# Design review: a nanobody against ribosomal protein bL17

The target is large ribosomal subunit protein bL17 from Mycoplasma pneumoniae: MSYINKPGKTSAWRVMTVRQQVSAVLAYGKIETTLKKAKNTQKRLDKLITLAKVDNFNNRRQVKKWLLNTNLFDVDQLMDHLFSKVAPKYEKTPGGYSRVLKLGPRRGDATEMAILQLTDAKYK

The starting binder is a nanobody (VHH): QLQLVESGGGLVQAGGSLRLSCTASGSTNVMGWFRQGPGKEREFVAYIIDYLSTPYYADSVKGRFTISRDNAKNTLYLQMNSLKSEDTAVYYCAAIEPPYGATKVWGKGTRVTVSS

Structure prediction before any mutation:
Amino acid sequence: MSYINKPGKTSAWRVMTVRQQVSAVLAYGKIETTLKKAKNTQKRLDKLITLAKVDNFNNRRQVKKWLLNTNLFDVDQLMDHLFSKVAPKYEKTPGGYSRVLKLGPRRGDATEMAILQLTDAKYK
Amino acid sequence: QLQLVESGGGLVQAGGSLRLSCTASGSTNVMGWFRQGPGKEREFVAYIIDYLSTPYYADSVKGRFTISRDNAKNTLYLQMNSLKSEDTAVYYCAAIEPPYGATKVWGKGTRVTVSS
Repeated sequence: MSYINKPGKTSAWRVMTVRQQVSAVLAYGKIETTLKKAKNTQKRLDKLITLAKVDNFNNRRQVKKWLLNTNLFDVDQLMDHLFSKVAPKYEKTPGGYSRVLKLGPRRGDATEMAILQLTDAKYK
Repeated sequence: QLQLVESGGGLVQAGGSLRLSCTASGSTNVMGWFRQGPGKEREFVAYIIDYLSTPYYADSVKGRFTISRDNAKNTLYLQMNSLKSEDTAVYYCAAIEPPYGATKVWGKGTRVTVSS
């Protein structure tokens, strides 16, 4: 074993799912997904918002690696949205910019569903 | 299925004002206005994202148009001031359905004509 940590093909697919879902939450404010995906996406979402609090070239480059086009914003628009609108709203929030709300099992395979949403931006 | 109904279009002289309304049949996180002038593609005008409260505007309408929303009535407004002939278009209300925003929903449009 030449590696301590070894990303697999499942890891690559999970990264693409996280990219899609982070982009959607930043654009629309919330998404519905499986509980497991919501928690994984939340971890990345929080990191991206923390990075976006400091607007510089290195942070923009690191954030851009995780974003995809949405039906509302392309990647460049979503970058500007995150750095100029979303991150400033959470400037004084010490941790946690989102929450996961459990919805219970879906039909078919009984997989636990959840809503991942950005916390209370309406009061600003 | 979410439905959007626009109203408030009409004929107005250049420099005048007009207010458009769009009533949604249900709640949604993102609503906005697009417009399509004669022989042109549909273009973005303004939108508001529920969780930010801060609206976005196309450069061509900044300072002249104001978007606002009454969540209790599920109604979106577009106040259009200092109208110009180039603002002549069919104005469409649009919304993004919640799960991923995979589907953009459109109203039927309301016609605005600005005479010189």

The site on bL17 spans helix, strand and loop. It takes in the stretch from L26 to E32, the loop residues N71, L72 and F73, a helical surface from Q77 to K89, and the strand residues Q117 and L118.

Every structure and binding outcome here is computed, and none is measured. Numbering runs sequentially along each chain and follows no antibody scheme. Each trial applies its swaps to the template, meaning the best design so far. The first template is the starting nanobody, which has no reliable modelled position on the target.

## The binder's CDR loops and nearby framework

In trial 1, the D50L+Y51T+Y100R mutation compromises predicted affinity for the target. It takes an acid and an aromatic ring out of CDR2 and trades a CDR3 ring for a positive charge. Neither design docks convincingly, so contacts cannot explain the loss.

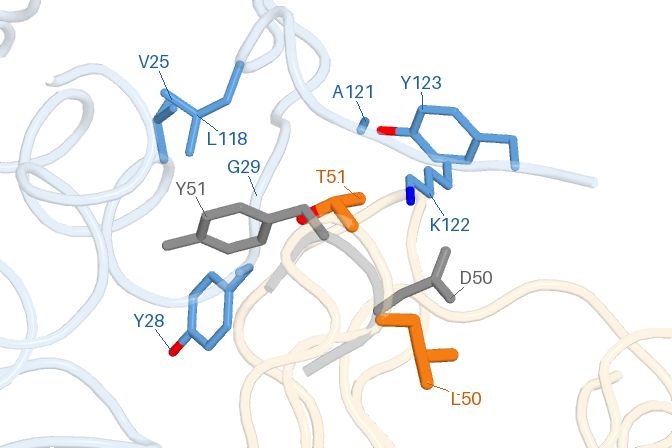
Y51T and D50L are shown with target Y28, G29 and L118, with old side chains in gray, new ones in orange and target residues in blue. Only one of the repeated predictions is pictured each time, with dashes for its possible hydrogen bonds; the description keeps to bonds found in a majority of the models.

With D50E+P98A+P99Y+K104L in place, the trial 2 binder is predicted to underperform the template. Replacing both CDR3 prolines may loosen that loop, but there is no dependable pose to check this against. The swaps are dropped.

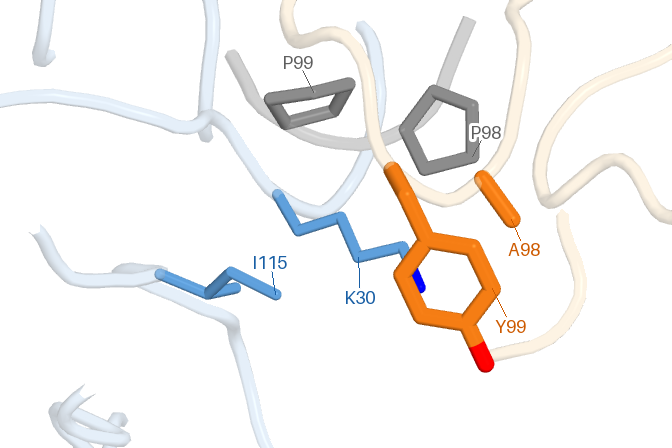
P99Y and P98A appear with target K30 and I115, with the old binder laid onto the new pose.

In trial 3, I49S+Y51I+L52S+G101W lowers modelled binding. Two hydrophobic CDR2 side chains become small and polar, while a CDR3 glycine gains a bulky ring. The placement stays uncertain, and no single swap can be blamed.

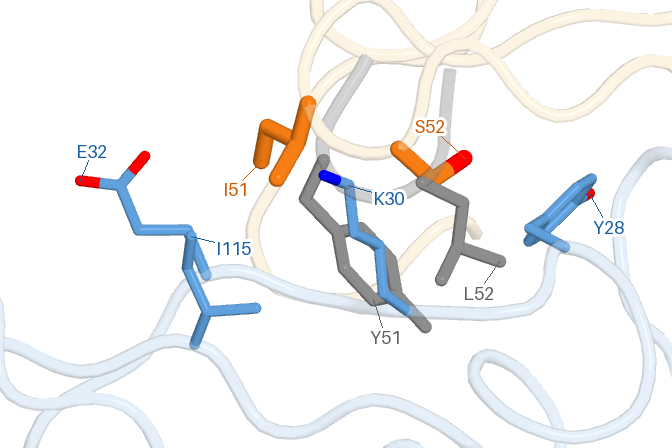
Y51I and L52S appear with target Y28, K30 and E32, with the old binder laid onto the new pose.

The N29M+S53Y+Y100T mutation of trial 4 leaves predicted affinity about where it was. It alters one residue in each CDR without settling the binder on the target, and the template stays.

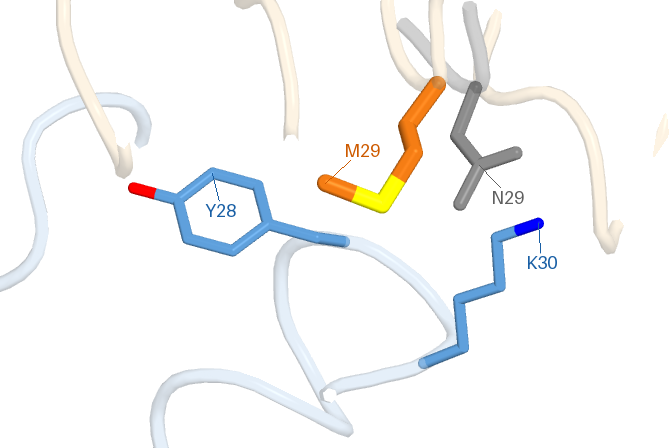
N29M is shown with target Y28 and K30.

With I49N+Y51V+Y100R in place, the trial 5 binder is expected to bind less well than the template. Two tyrosines go, and an amide replaces a hydrophobic side chain in CDR2. No trustworthy contacts emerge to account for the result.

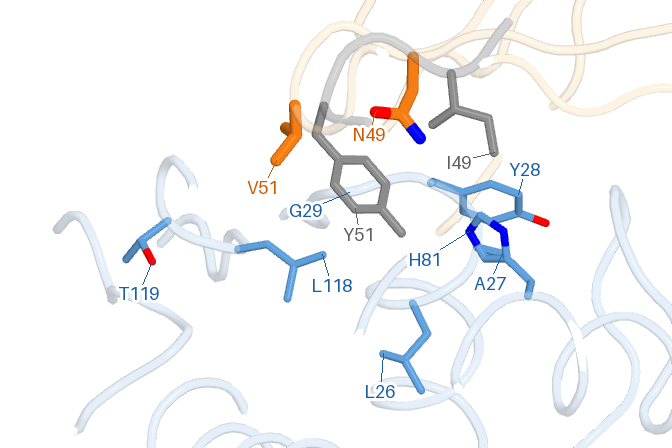
Y51V and I49N are shown with target Y28, G29, H81 and L118.

In trial 6, I49N+Y51V+Y100R+G101V lowers computed binding relative to the template. This is the previous set plus a branched valine in place of a flexible CDR3 glycine. The addition neither rescues the set nor defines a pose.

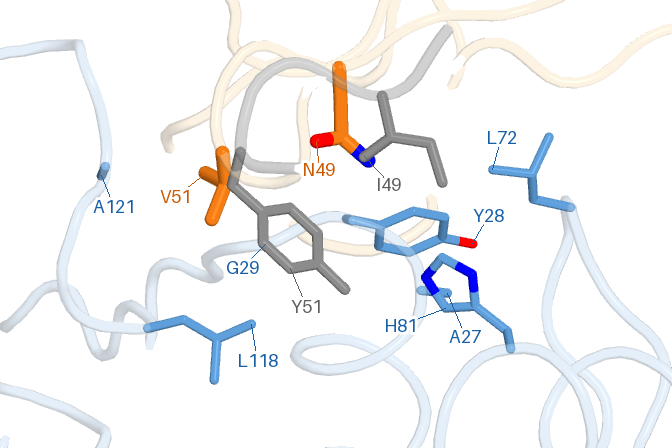
Y51V and I49N are drawn with target A27, Y28, L72 and H81.

The V30F+Y47L+Y100H+G101V mutation of trial 7 compromises predicted affinity. It adds a ring in CDR1, removes one just before CDR2 and reshapes CDR3. The docking is too uncertain to tell these effects apart.

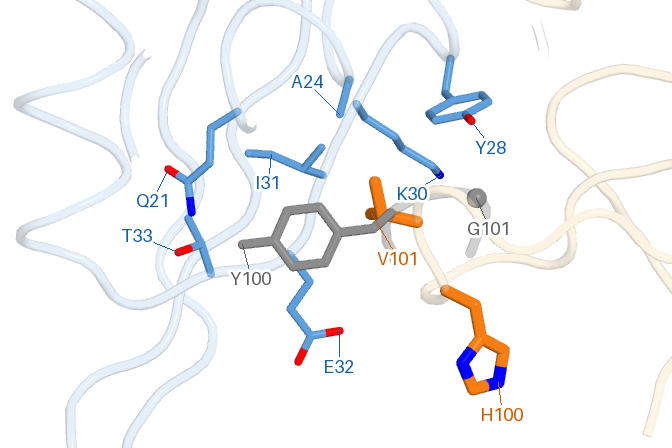
G101V and Y100H are shown with target Y28, K30, I31 and E32.

With I49N+Y100R+G101V in place, the trial 8 binder is predicted to fall short of the template, again without a settled pose. It keeps binder Y51, so restoring that ring is not enough to repair the trial 6 set.

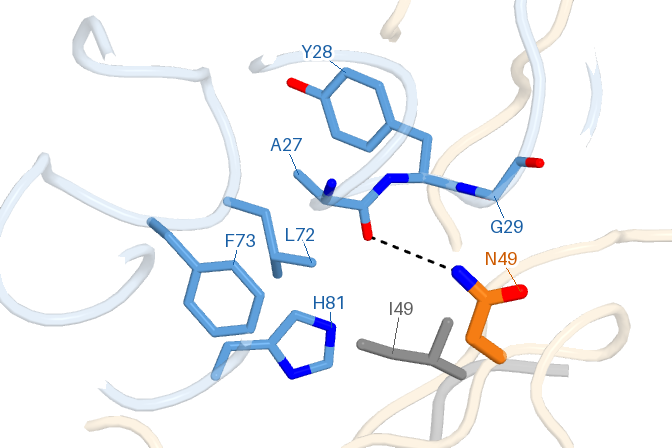
I49N is shown with target Y28, L72, F73 and H81.

In trial 9, D50L+S53D+P99G+Y100R keeps modelled binding steady. An acid moves along CDR2, and CDR3 gains flexibility and a positive charge. The placement remains unresolved, and the starting nanobody is still the template.

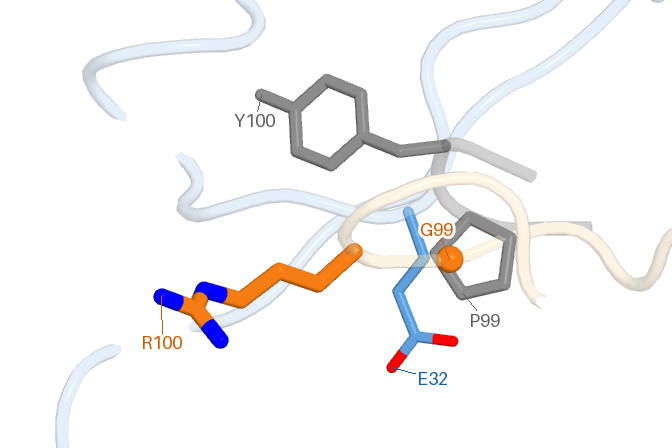
Y100R and P99G appear with target E32, with the old binder laid onto the new pose.

## CDR2 and the target surface around V86

The Y51F mutation of trial 10 boosts predicted affinity for the target. The binder now takes a credible pose, with F51 lying against target Y28, G29, V86, K89 and L118 and its backbone hydrogen bonding to K89. Only a hydroxyl is removed, so the credit belongs to this swap. A likely reason is that the hydroxyl is costly to bury in such a largely nonpolar patch. Y51F enters the template.

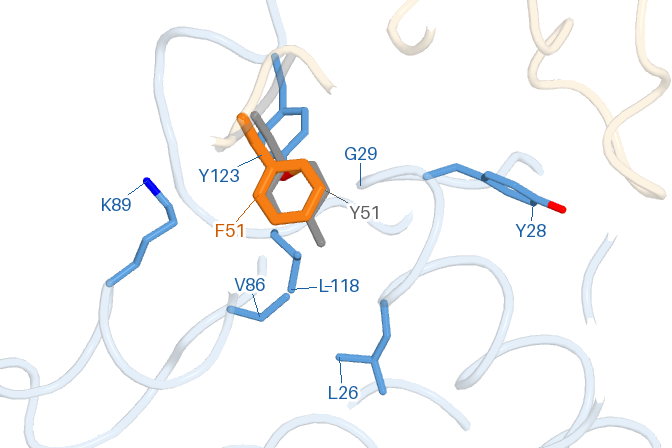
Y51F is shown with target Y28, G29, V86, K89 and L118.

With T54I+P55T+P98V in place, the trial 11 binder is predicted to outbind the template. Binder T54 hydrogen bonds to target K85, whereas I54 rests against H81, K85 and V86. Binder residue 55 only grazes K85 in either form, and residue 98 trades faint contact with target K30, I31 and E32 for faint contact with Y28.

The neighbours adjust too. Binder L52 takes over the V86 contact and the K89 backbone bond from F51, which also leaves target Y28, and binder N29 meets target K30. Better nonpolar coverage of the helical surface plausibly helps, although no swap is isolated. All three are carried forward.

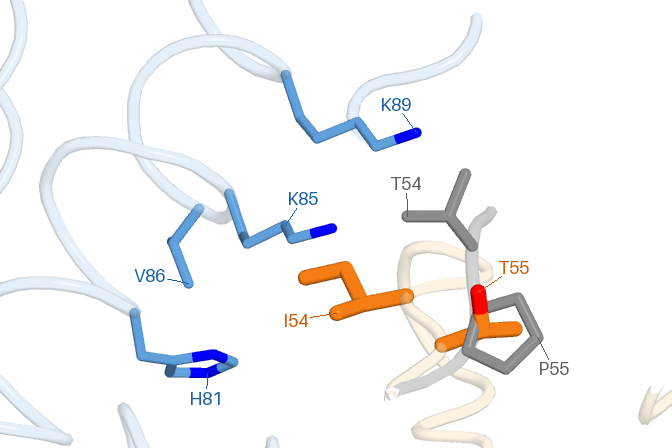
T54I and P55T are shown with target H81, K85, V86 and K89.

In trial 12, L52D+I54D+A102Q sharply lowers predicted binding, and the pose is no longer reliable. In the template, binder L52 and I54 both cover target V86, while binder A102 sits against target Y28 and bonds through its backbone to N71. Target K85 and K89 might seem to invite acids, but the result suggests that this surface favors hydrocarbon. The larger Q102 may share the blame. The template is unchanged.

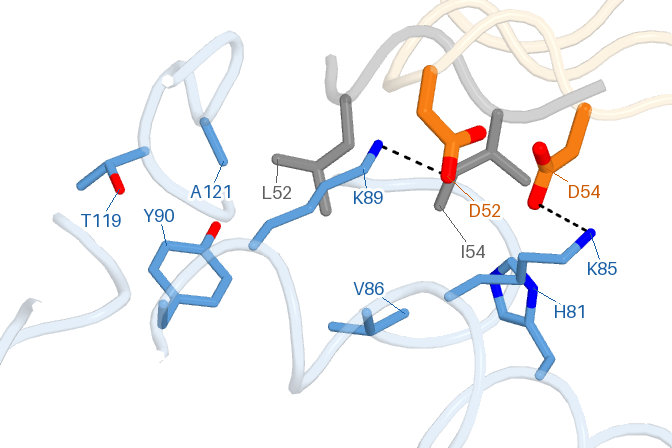
L52D and I54D are shown with target H81, K85, V86 and K89.

## Around target Y28 and the N71 to F73 loop

The I49N+I96V+Y100R+K104A mutation of trial 13 boosts computed affinity. Binder I49 leans on target L72 and F73, whereas N49 hydrogen bonds to the backbone of Y28. Binder V96 keeps the Y28 contact of I96 and adds L72. Neither Y100 nor K104 holds a steady contact, but R100 brushes target E32 and A104 rests on N71.

The pose shifts, bringing binder framework F34 onto target L72 and F44 onto F73 and Q77. Binder N29 loses its bond to the target Y28 backbone and its packing on K30, and binder L52 leaves V86. The new framework contacts may outweigh those losses. I49N and Y100R also occur in the losing trials 5, 6 and 8, so any benefit from them probably depends on the surrounding sequence. All four swaps join the template.

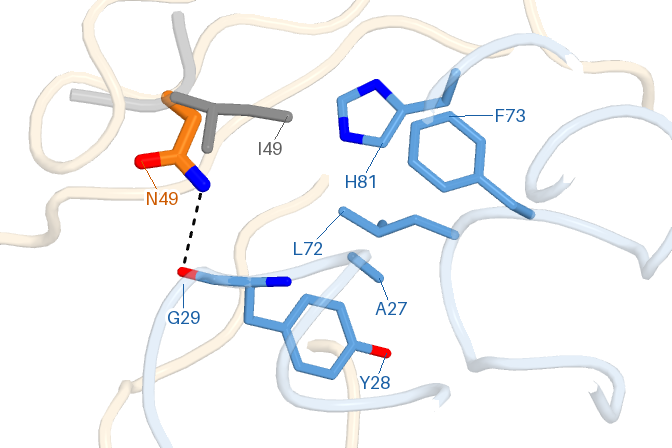
I49N is drawn with target A27, Y28, G29, L72 and F73.

With N49W+P99H+T103H in place, the trial 14 binder is predicted to underperform the template by a wide margin. W49 gives up the asparagine's hydrogen bond and spreads over target L26, Y28, G29, H81, V86 and L118. H99 keeps a backbone bond to target E32 but loses the proline's packing on K30, I31, E32 and I115. H103 loses the threonine's light touch on target N71.

The binder shifts again. Its N29 reaches target K30 and its F51 reaches T119 and D120, but F44 comes off target F73 and Q77, and Y47 stops packing against H81. The tryptophan may be levering the framework away despite its own broad contact. These swaps are discarded.

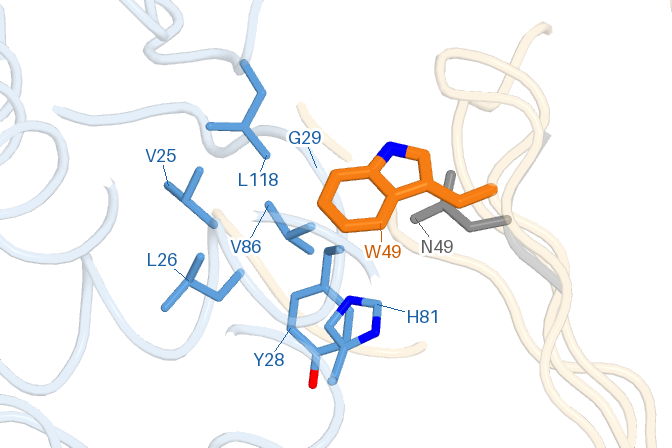
N49W is shown with target L26, Y28, H81, V86 and L118.

## The target strands at K30 and Q117

In trial 15, N29D+S53D+P99G raises predicted binding. Binder N29 hardly reaches target K30, whereas D29 forms a salt bridge with it. S53 skims target K122, and D53 has no consistent partner. G99 gives up the proline's packing and its backbone bond with target E32, leaving only a slight touch there. The charge pair is the most evident gain, though its share cannot be separated from the others. The template takes all three swaps.

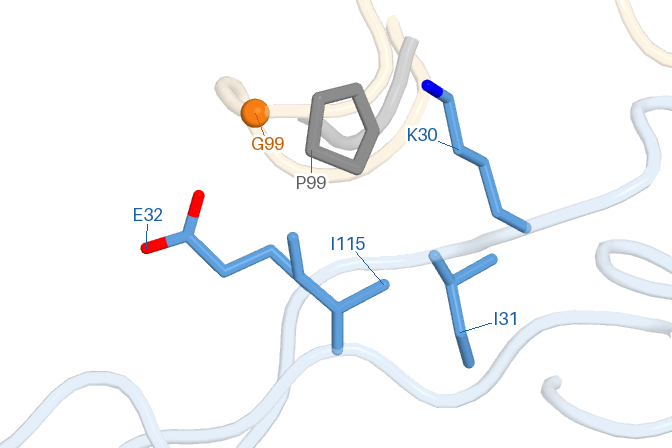
P99G is shown with target K30, I31, E32 and I115.

The N49S+F51Y+D53G mutation of trial 16 severely compromises predicted affinity, and the binder loses its defined position. In the template, N49 bonds to the target Y28 backbone, F51 lies on target G29, K30 and Q117, and D53 has no steady contact. A penalty for restoring the hydroxyl would agree with trial 10. Serine may also be too short to keep the bond, and glycine may loosen CDR2. The template stands.

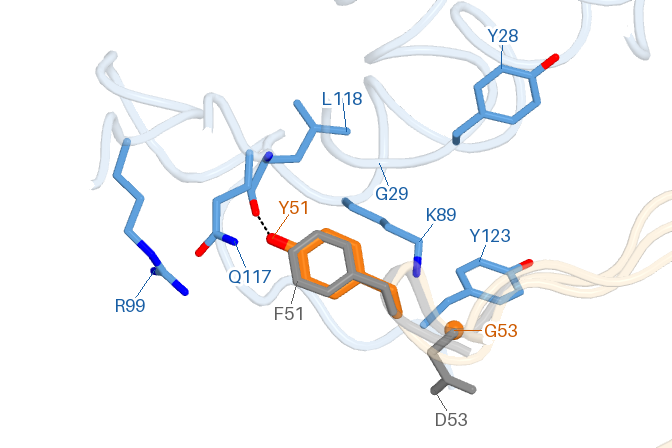
F51Y and D53G are shown with target Y28, G29, K89, Q117 and L118.

## The whole interface

The best design overall comes from trial 15: QLQLVESGGGLVQAGGSLRLSCTASGSTDVMGWFRQGPGKEREFVAYINDFLDITYYADSVKGRFTISRDNAKNTLYLQMNSLKSEDTAVYYCAAVEVGRGATAVWGKGTRVTVSS

It carries N29D+I49N+Y51F+S53D+T54I+P55T+I96V+P98V+P99G+Y100R+K104A. It is predicted to bind far better than the starting nanobody, and its interface is modelled with confidence.

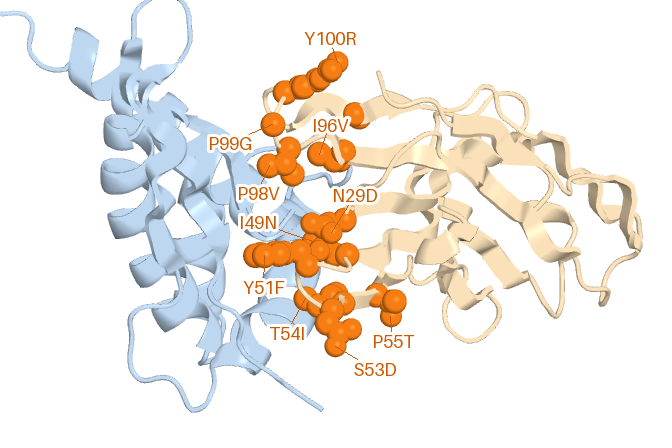
The final complex is shown with the target in pale blue, the binder in pale orange and the side chains that differ from the start as orange spheres.

The predictions favor a largely hydrophobic CDR2. Phenylalanine at binder position 51 has the clearest support, as the only swap tested alone. Beside it, L52 covers target G29 and L118, and I54 covers K85, V86 and K89. The backbones of binder L52 and T55 bond to target K89 and K85, respectively.

Aromatic binder residues F34, F44, Y47 and Y56 together cover target L72, F73 and the adjoining helix. Y47 also hydrogen bonds to target H81 and the A27 backbone, and Y56 to D80. Compact nonpolar side chains suit the rest of the surface, with binder V30, V96 and A102 around target Y28, V98 on K30 and I31, and A104 on N71.

The favored polar side chains have specific partners: an amide at binder position 49 for the target Y28 backbone, and an acid at position 29 for target K30. The predictions disfavor tyrosine at binder position 51. On the weaker evidence of combined swaps, they also argue against acids at 52 and 54, and against tryptophan or serine in place of N49.